Fitting a nanobody to the ATP synthase epsilon subunit

An arginine stands out on the strands that form this site, offering a charged tip for a salt bridge and a long stem for packing. Beside it lies a stretch of hydrophobic side chains. The target is the F0F1-type ATP synthase epsilon subunit of Candidatus Carsonella, and the binder is a 122-residue nanobody. All structures and binding effects here are computed rather than measured, and may be mistaken.

Target sequence: MNVFIISEYNEVFYSDINLVRLFFNKNSFSVMNNHVPTIGRISVISFKKKDKIYLYCLKNAHFIQKKNFLNIICDNYELL

Starting nanobody: QVQLVESGGGSVQPGGSLRLSCVVSGYGLILRPAGWFRQVPGKGLEWVSGINAGSGTTYYADSVKGRFTISQDNAKNTVYLQMNSLKPEDTAMYYCAAVMESIDGKDFNLYWGKGTQVTVSS

Backbone model:
């Protein structure tokens, strides 16, 4: 899965993510790697790439997932 | 089984202080990034503060910067939030959240506590 996080001022991209955890508030959810586009709200994303675990806190964020791309648009994000 | 237990909430007057604790347990798991969130009834969850276990770097929302301090004690698997100069707008249910990774590195998840209430009022 490929993860793209975009705000007004900056952006980050991560390719080849195998394990991802998605939350809106405290409620976890999943996106499937199928061809049906999915849109929703998101507040926290966590994933592992190589040996590092990333935890992003997202302000006013929505995601668009299609195929193997997860695009997140937000007002601001913080990496912990 | 992972368990996050918050404590230290309560009622204080404006300008007061509280220290929140979050005790994290989970056999065979390693504590990774952790943080505090808060929620006012009828509103979304707001991020407050975070700490990176590896680097020790701390992060704060603008609304609490300079007043709150996050820390951790790895020997006790505990994350703390020292809250000073409390304001009525800090009134909320406070939740800790922690990423826990398996020792073999094959899995991880983000876990949430049940919350502790903080009330700041005259």
């Amino acid at each position: 899965m490929n993860v793209f996080i975009i705000s007004e001022y900056n952006e980050v991209f991560y390719s080849d993510i195998n394990l991802v955890r998605l939350f809106f508030n405290k409620n976890s959810f999943s996106v499937m790697n199928n061809h049906v586009p999915t849109i929703g709200r998101i507040s926290v994303i966590s994933f592992k790439k190589k040996d590092k675990i990333y935890l992003y806190c997202l302000k006013n964020a929505h995601f668009i997932q299609k195929k193997n791309f997860l695009n997140i648009i937000c007002d601001n994000y913080e990496l912990l | 089984q992972v368990q996050l237990v918050e404590s230290g909430g309560g009622s204080v007057q404006p300008g007061g202080s509280l220290r929140l604790s979050c005790v994290v347990s989970g056999y065979g798991l390693i504590l990774r990034p952790a943080g505090w969130f808060r929620q006012v009834p009828g509103k979304g969850l707001e991020w407050v503060s975070g700490i990176n276990a590896g680097s020790g770097t701390t992060y704060y929302a603008d609304s609490v910067k300079g007043r709150f301090t996050i820390s951790q004690d790895n020997a006790k698997n505990t994350v703390y939030l020292q809250m000073n100069s409390l304001k009525p707008e800090d009134t909320a249910m406070y939740y800790c959240a922690a990423v826990m990774e398996s020792i073999d590195g094959k899995d991880f998840n983000l876990y949430w506590g049940k919350g502790t209430q903080v009330t700041v009022s005259s």

Numbering runs sequentially along each chain and follows no antibody scheme. Each step mutates the parent sequence, meaning the best nanobody so far.

1. Is binding lost with A34I, at a CDR1 alanine that only grazes target L80? Yes, predicted binding declines, and alanine stays. The isoleucine merely brushes target L55, while binder P33 and V99 both lose their packing on that leucine and hydrogen bonds shift elsewhere. The added bulk may unsettle its neighbours.

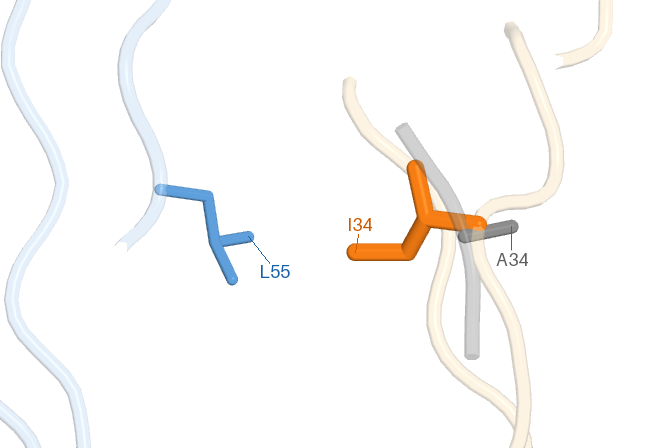
A34I beside target L55, with the old side chain gray, the new one orange and target residues blue. The close-ups each come from a single predicted structure, whose polar contacts are dashed; the discussion ignores those that don't recur across predictions.

2. Suppose V99A/L110M were introduced into CDR3, where V99 rests on target I53 and L55, and L110 on target F23 and V44. What would happen to binding? It would probably weaken greatly, so neither mutation is kept. No reliable bound arrangement emerges. Hydrophobic packing may be lost, but we cannot separate the two effects.

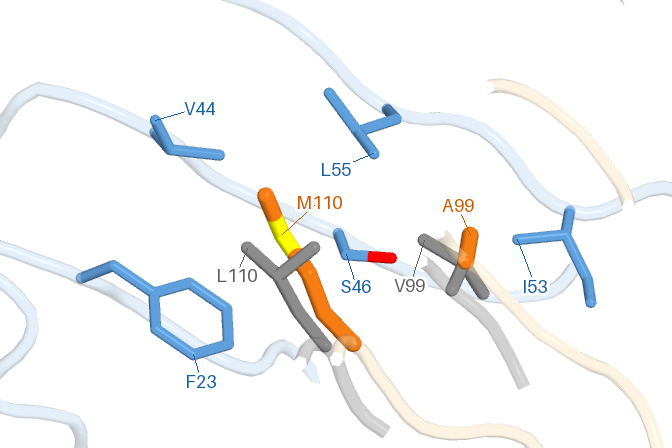
V99A/L110M with target F23, V44, I53 and L55.

3. Binder Y59 in CDR2 lies against target L80, and N109 in CDR3 against target R21. Would you say Y59W/N109F pushes affinity up or down? Down, by prediction, and the parent sequence stands. The tryptophan meets target E78 instead, the phenylalanine hardly reaches R21, and binder D107 loses its salt bridge to that arginine. That loss could contribute, though either mutation might be responsible.

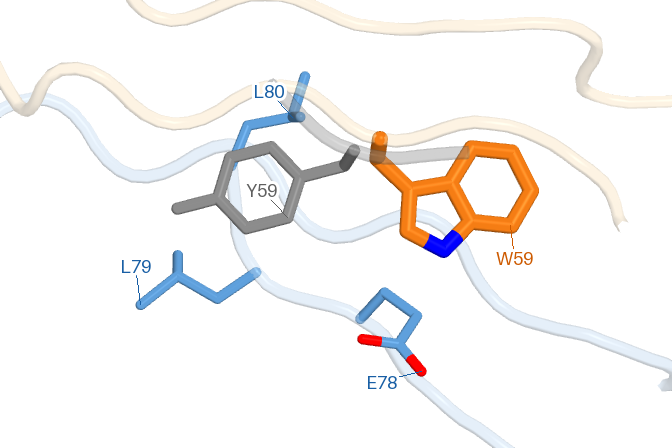
Y59W with target E78, L79 and L80.

4. Does F108Y impair binding, given that this CDR3 phenylalanine nestles among target L19, R21, S46, F47, K48 and I53? Yes, predicted binding is severely impaired, and phenylalanine stays. The nanobody can no longer be placed with confidence. Tyrosine adds only a hydroxyl, so the pocket probably lacks either room or a hydrogen-bond partner for it.

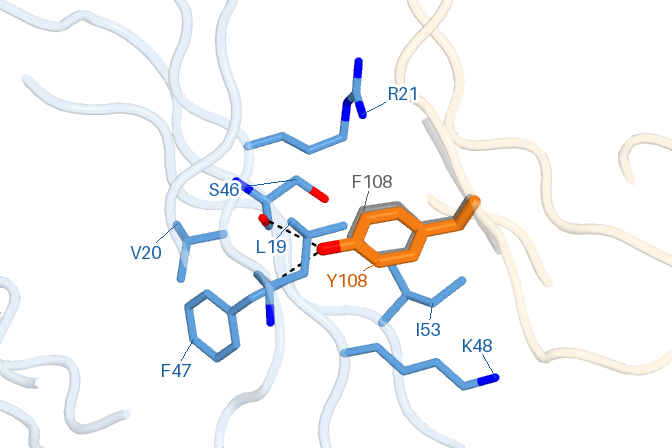
F108Y among target L19, R21, S46, F47, K48 and I53.

5. How does L110R, replacing the leucine that covers target F23 and V44, affect recognition? Predicted recognition looks essentially the same, and the parent sequence is retained. Yet the nanobody sits differently, with the arginine against target E78 and L80 and hydrogen-bonded to the L79 backbone. This is therefore no evidence that a charge suits the original hydrophobic spot.

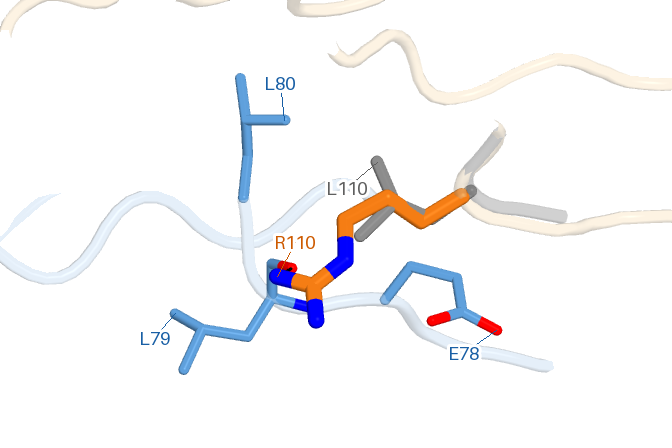
L110R with target E78, L79 and L80, the old binder superimposed on the new pose.

6. Is binding lost with R32H, where the CDR1 arginine just skims target I53? No, it is preserved in the prediction, though without a gain the mutation is not adopted. Histidine settles against I53, and further contacts appear, including binder P33 with target L80. Extra contacts, it seems, need not add up to an advantage.

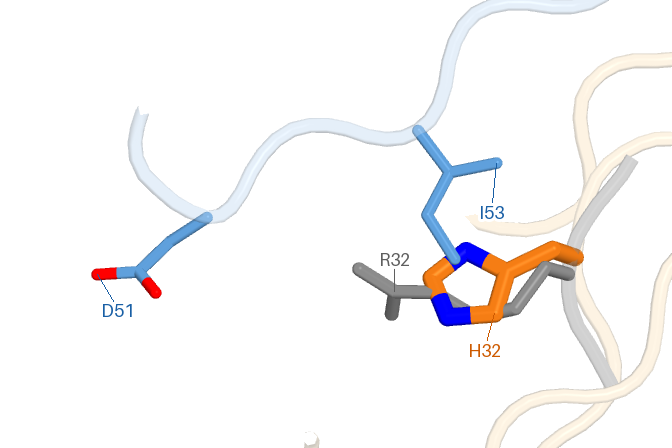
R32H near target D51 and I53.

7. Suppose V99F replaced the valine lying on target I53 and L55. What would happen to binding? It would probably weaken sharply, so valine remains. There is no trustworthy complex to inspect, but a rigid aromatic ring may simply be too large here, however hydrophobic its surroundings.

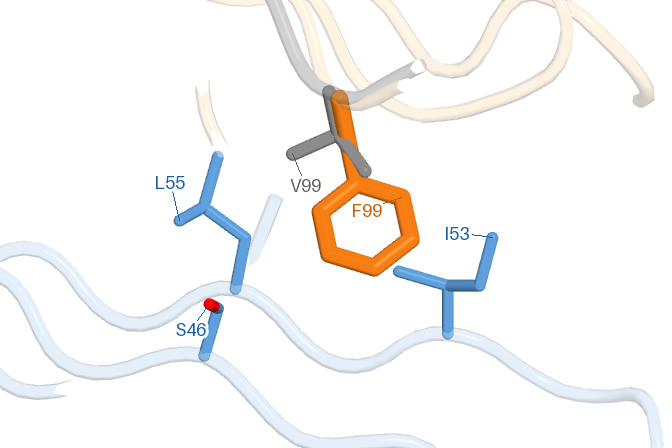
V99F with target S46, I53 and L55.

8. In CDR1, P33 leans on target L55. Do you think P33M pushes affinity up or down? Up, according to the prediction, and it enters the parent sequence. Methionine keeps the L55 contact. Binder R32 now packs against target I53 and binder L45 against target K26, although binder V99 loses touch with L55. A longer aliphatic side chain, or release from proline's backbone constraint, may let the loop settle better.

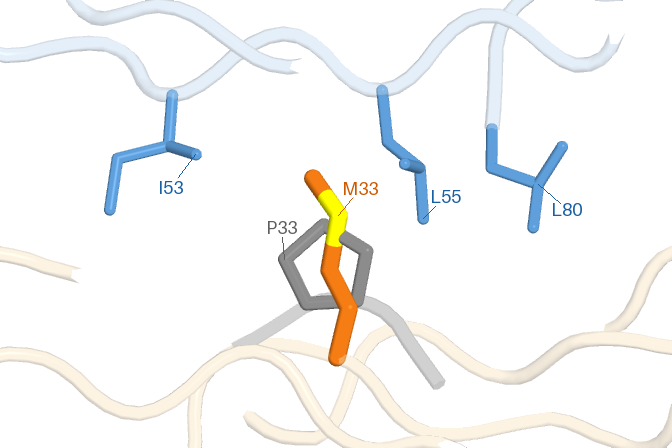
P33M with target I53, L55 and L80.

9. With binder R32 now on target I53 and binder M33 on target L55, does R32L/M33F impair binding? Yes, modelled binding is badly impaired, and the pair is dropped. Both new residues keep those partners, and phenylalanine also reaches target L80, but binder V99 parts from target I53 and binder L45 from target K26. The ring may crowd the interface, though removing the arginine could matter too.

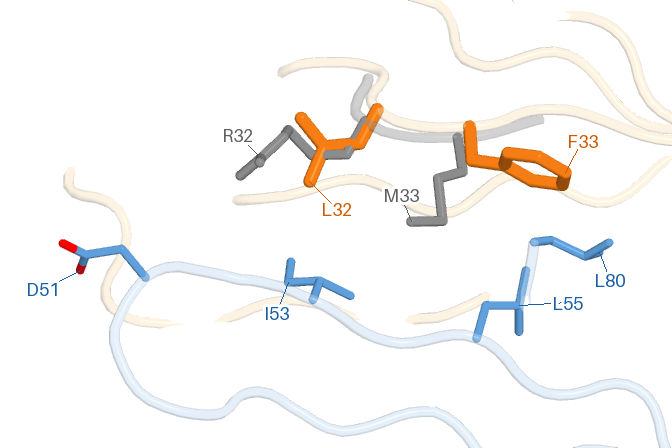
R32L/M33F with target D51, I53, L55 and L80.

10. Binder V99 is left resting on target I53 alone. What does V99L do to recognition? Predicted recognition improves, and leucine is carried forward. It spans target I53 and L55, while binder M33 gains target L80 and binder Y59 gains target E78, although binder R32 leaves I53. One extra carbon plausibly fills the space without the bulk of a ring.

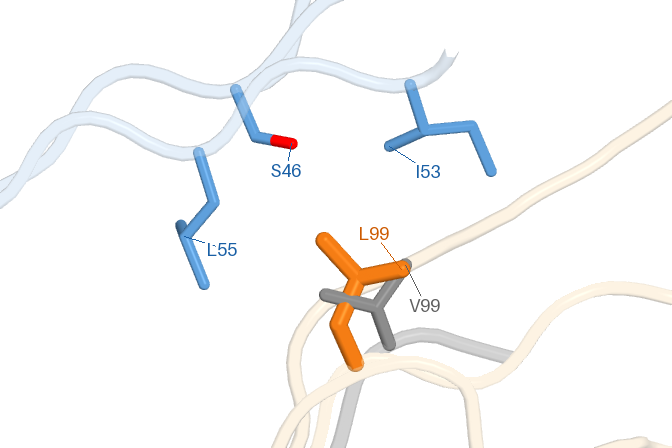
V99L with target S46, I53 and L55.

11. Is binding lost with L110G, at the leucine lying across target F23 and V44? Yes, predicted binding declines steeply, and leucine stays. No dependable placement is found. Glycine offers no side chain for these hydrophobic residues and makes the backbone more flexible, and either effect could be costly.

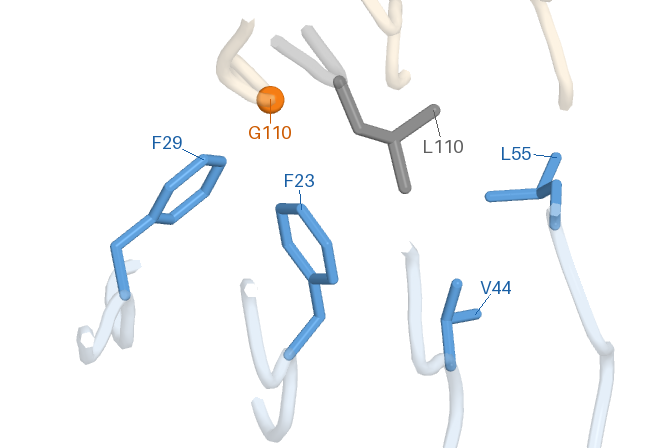
L110G with target F23, F29, V44 and L55.

12. Suppose M33Y were introduced where methionine touches target L55 and L80. What would become of binding? It would probably weaken, so methionine remains. Tyrosine touches both leucines too, but binder Y59 comes away from target E78 and L80, and binder L110 from target V44. The ring may keep its own contacts at the expense of others.

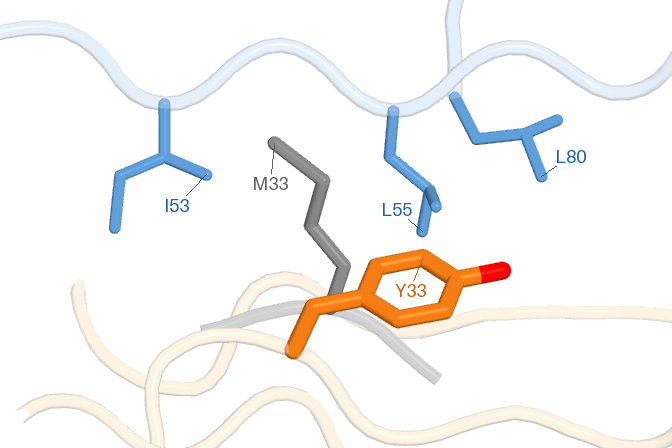
M33Y with target I53, L55 and L80.

13. Binder L99 bridges target I53 and L55. Which way would you expect L99M to push affinity? Down, in the prediction, and leucine is retained. Methionine holds only I53, and binder Y59 loses target E78. Leucine's branched end seems to cover the two target residues better than an unbranched chain of similar size.

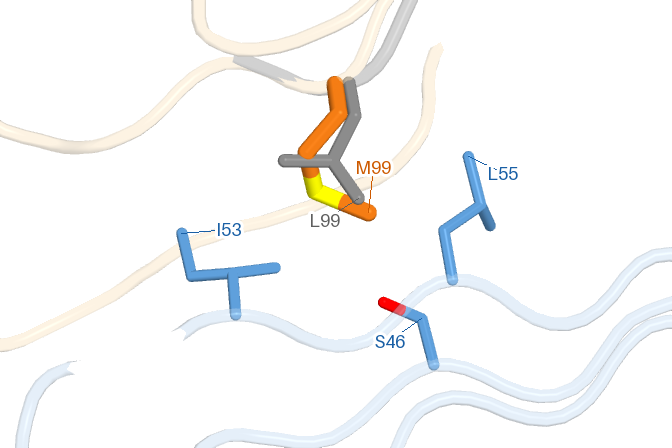
L99M with target S46, I53 and L55.

14. Does Y59W on its own impair binding, now that the tyrosine lies against both target E78 and L80? Yes, computed binding is impaired, and tyrosine stays. Tryptophan keeps L80 but gives up E78. In step 3 it also met just one of the pair, which suggests that the larger ring fits this edge less well.

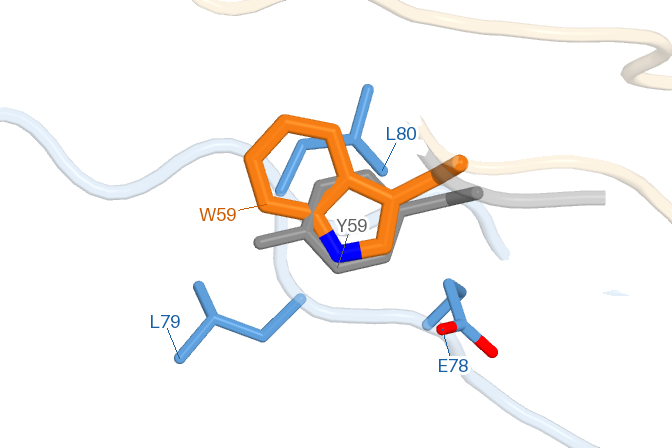
Y59W beside target E78, L79 and L80.

15. How would recognition respond to L110K, in place of the leucine on target F23 and V44? Predicted recognition suffers greatly, and the parent sequence is unchanged. The nanobody takes up a different position, with lysine hydrogen-bonded to the backbone of target L79. As with arginine, the charge may be avoiding the hydrophobic patch. Lysine lacks arginine's packing on target E78 and L80, perhaps explaining why it fares worse.

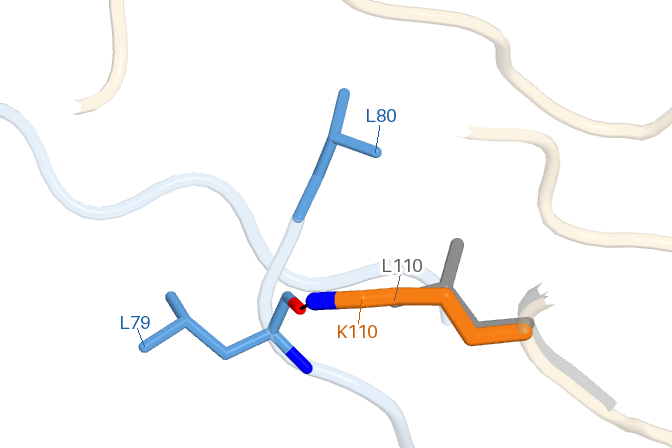
L110K with target L79 and L80, the old binder superimposed on the new pose.

16. Is binding lost with M33I/A53V, when the methionine touches target L55 and L80 and the CDR2 alanine has no lasting target contact? No, a gain is predicted, and both mutations join the parent sequence. Isoleucine meets the same leucines, and valine likewise finds no steady partner, so the contacts do not explain the result. Beta-branched residues might steady the loops, but neither mutation can be credited alone.

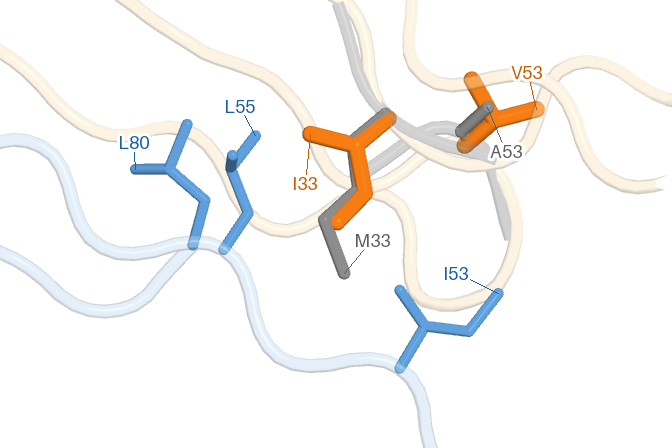
M33I/A53V with target I53, L55 and L80.

17. Suppose L99Y/L110F were introduced, replacing one leucine on target I53 and L55 and another on target F23 and V44. What would happen to binding? It would likely become far weaker, so both leucines stay. No convincing complex is modelled. Crowding at position 99 would agree with step 7, but the part played by L110F is unknown.

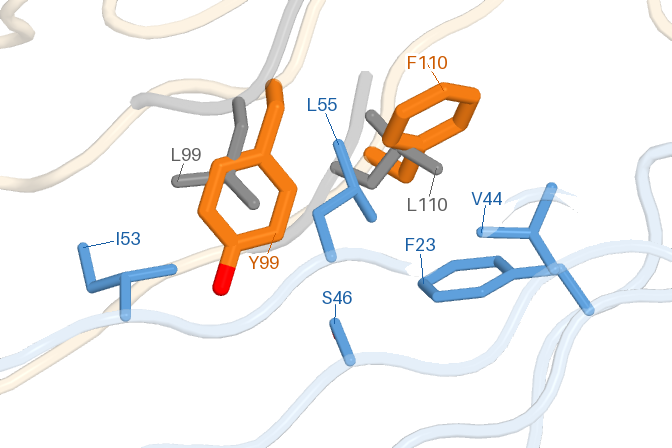
L99Y/L110F with target F23, V44, I53 and L55.

18. In your opinion, does L110V, shortening the side chain on target F23 and V44, push affinity up or down? Neither direction, the prediction suggests, and leucine is kept. Valine holds F23 but not V44, which binder W112 now touches. That framework tryptophan may make up for the shorter reach.

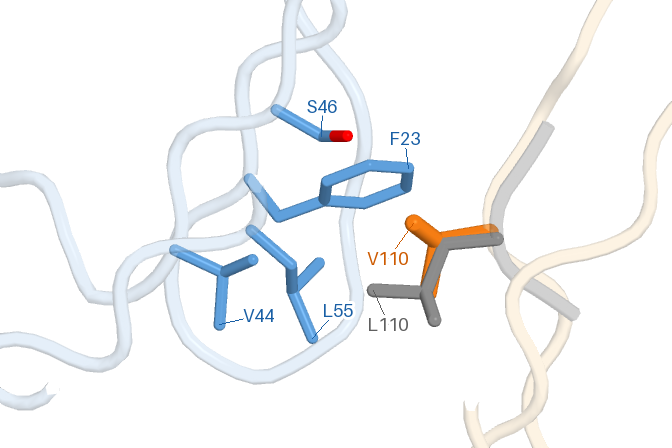
L110V with target F23, V44, S46 and L55.

19. Does G105Q impair binding, at a CDR3 glycine whose backbone hydrogen-bonds to target K48? No, predicted binding is left intact, and with nothing gained the glycine stays. Glutamine makes the same backbone bond, so the side chain probably contributes little here.

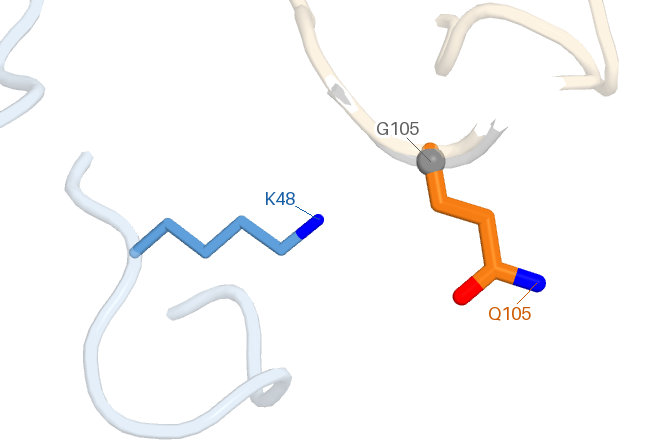
G105Q beside target K48.

The best design overall carries P33I/A53V/V99L. It is predicted to bind far better than the starting nanobody, and its interface is modelled with confidence.

Final nanobody: QVQLVESGGGSVQPGGSLRLSCVVSGYGLILRIAGWFRQVPGKGLEWVSGINVGSGTTYYADSVKGRFTISQDNAKNTVYLQMNSLKPEDTAMYYCAALMESIDGKDFNLYWGKGTQVTVSS

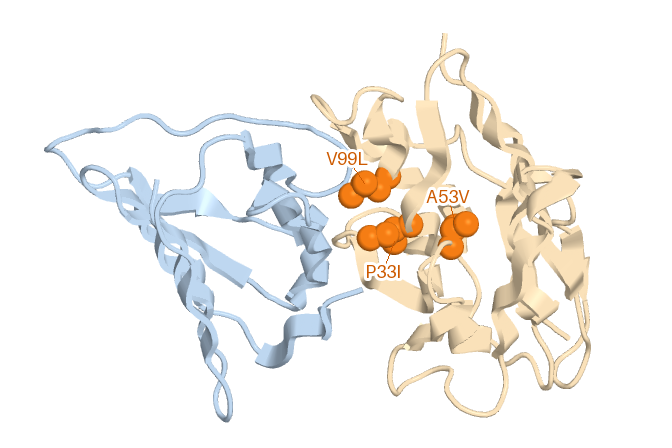
The whole final complex, with the target pale blue, the binder pale orange and side chains that differ from the start as orange spheres.

What, then, does this target want from a binder? The predictions favor phenylalanine at binder position 108, in the pocket between target R21 and I53, and well-sized aliphatic side chains across the hydrophobic face. Leucine does best at 99, spanning target I53 and L55. At 33, against target L55 and L80, they favor methionine or, better still when paired with binder V53, isoleucine. At 110, leucine or valine suits target F23, and at 59 tyrosine suits target E78 and L80.

Around these, binder D107 and E101 form salt bridges with target R21 and K48, respectively, while framework F37, L45, W47, Y95 and W112 cover more of the site. None of these was mutated, so their preferences remain untested.

The predictions argue against aromatic rings at binder positions 33 and 99, tyrosine at 108, tryptophan at 59, isoleucine at 34 and glycine at 110. A positive charge at 110 changes how the nanobody sits and at best breaks even. On this surface, the shape of a hydrophobic side chain appears to count for more than added bulk.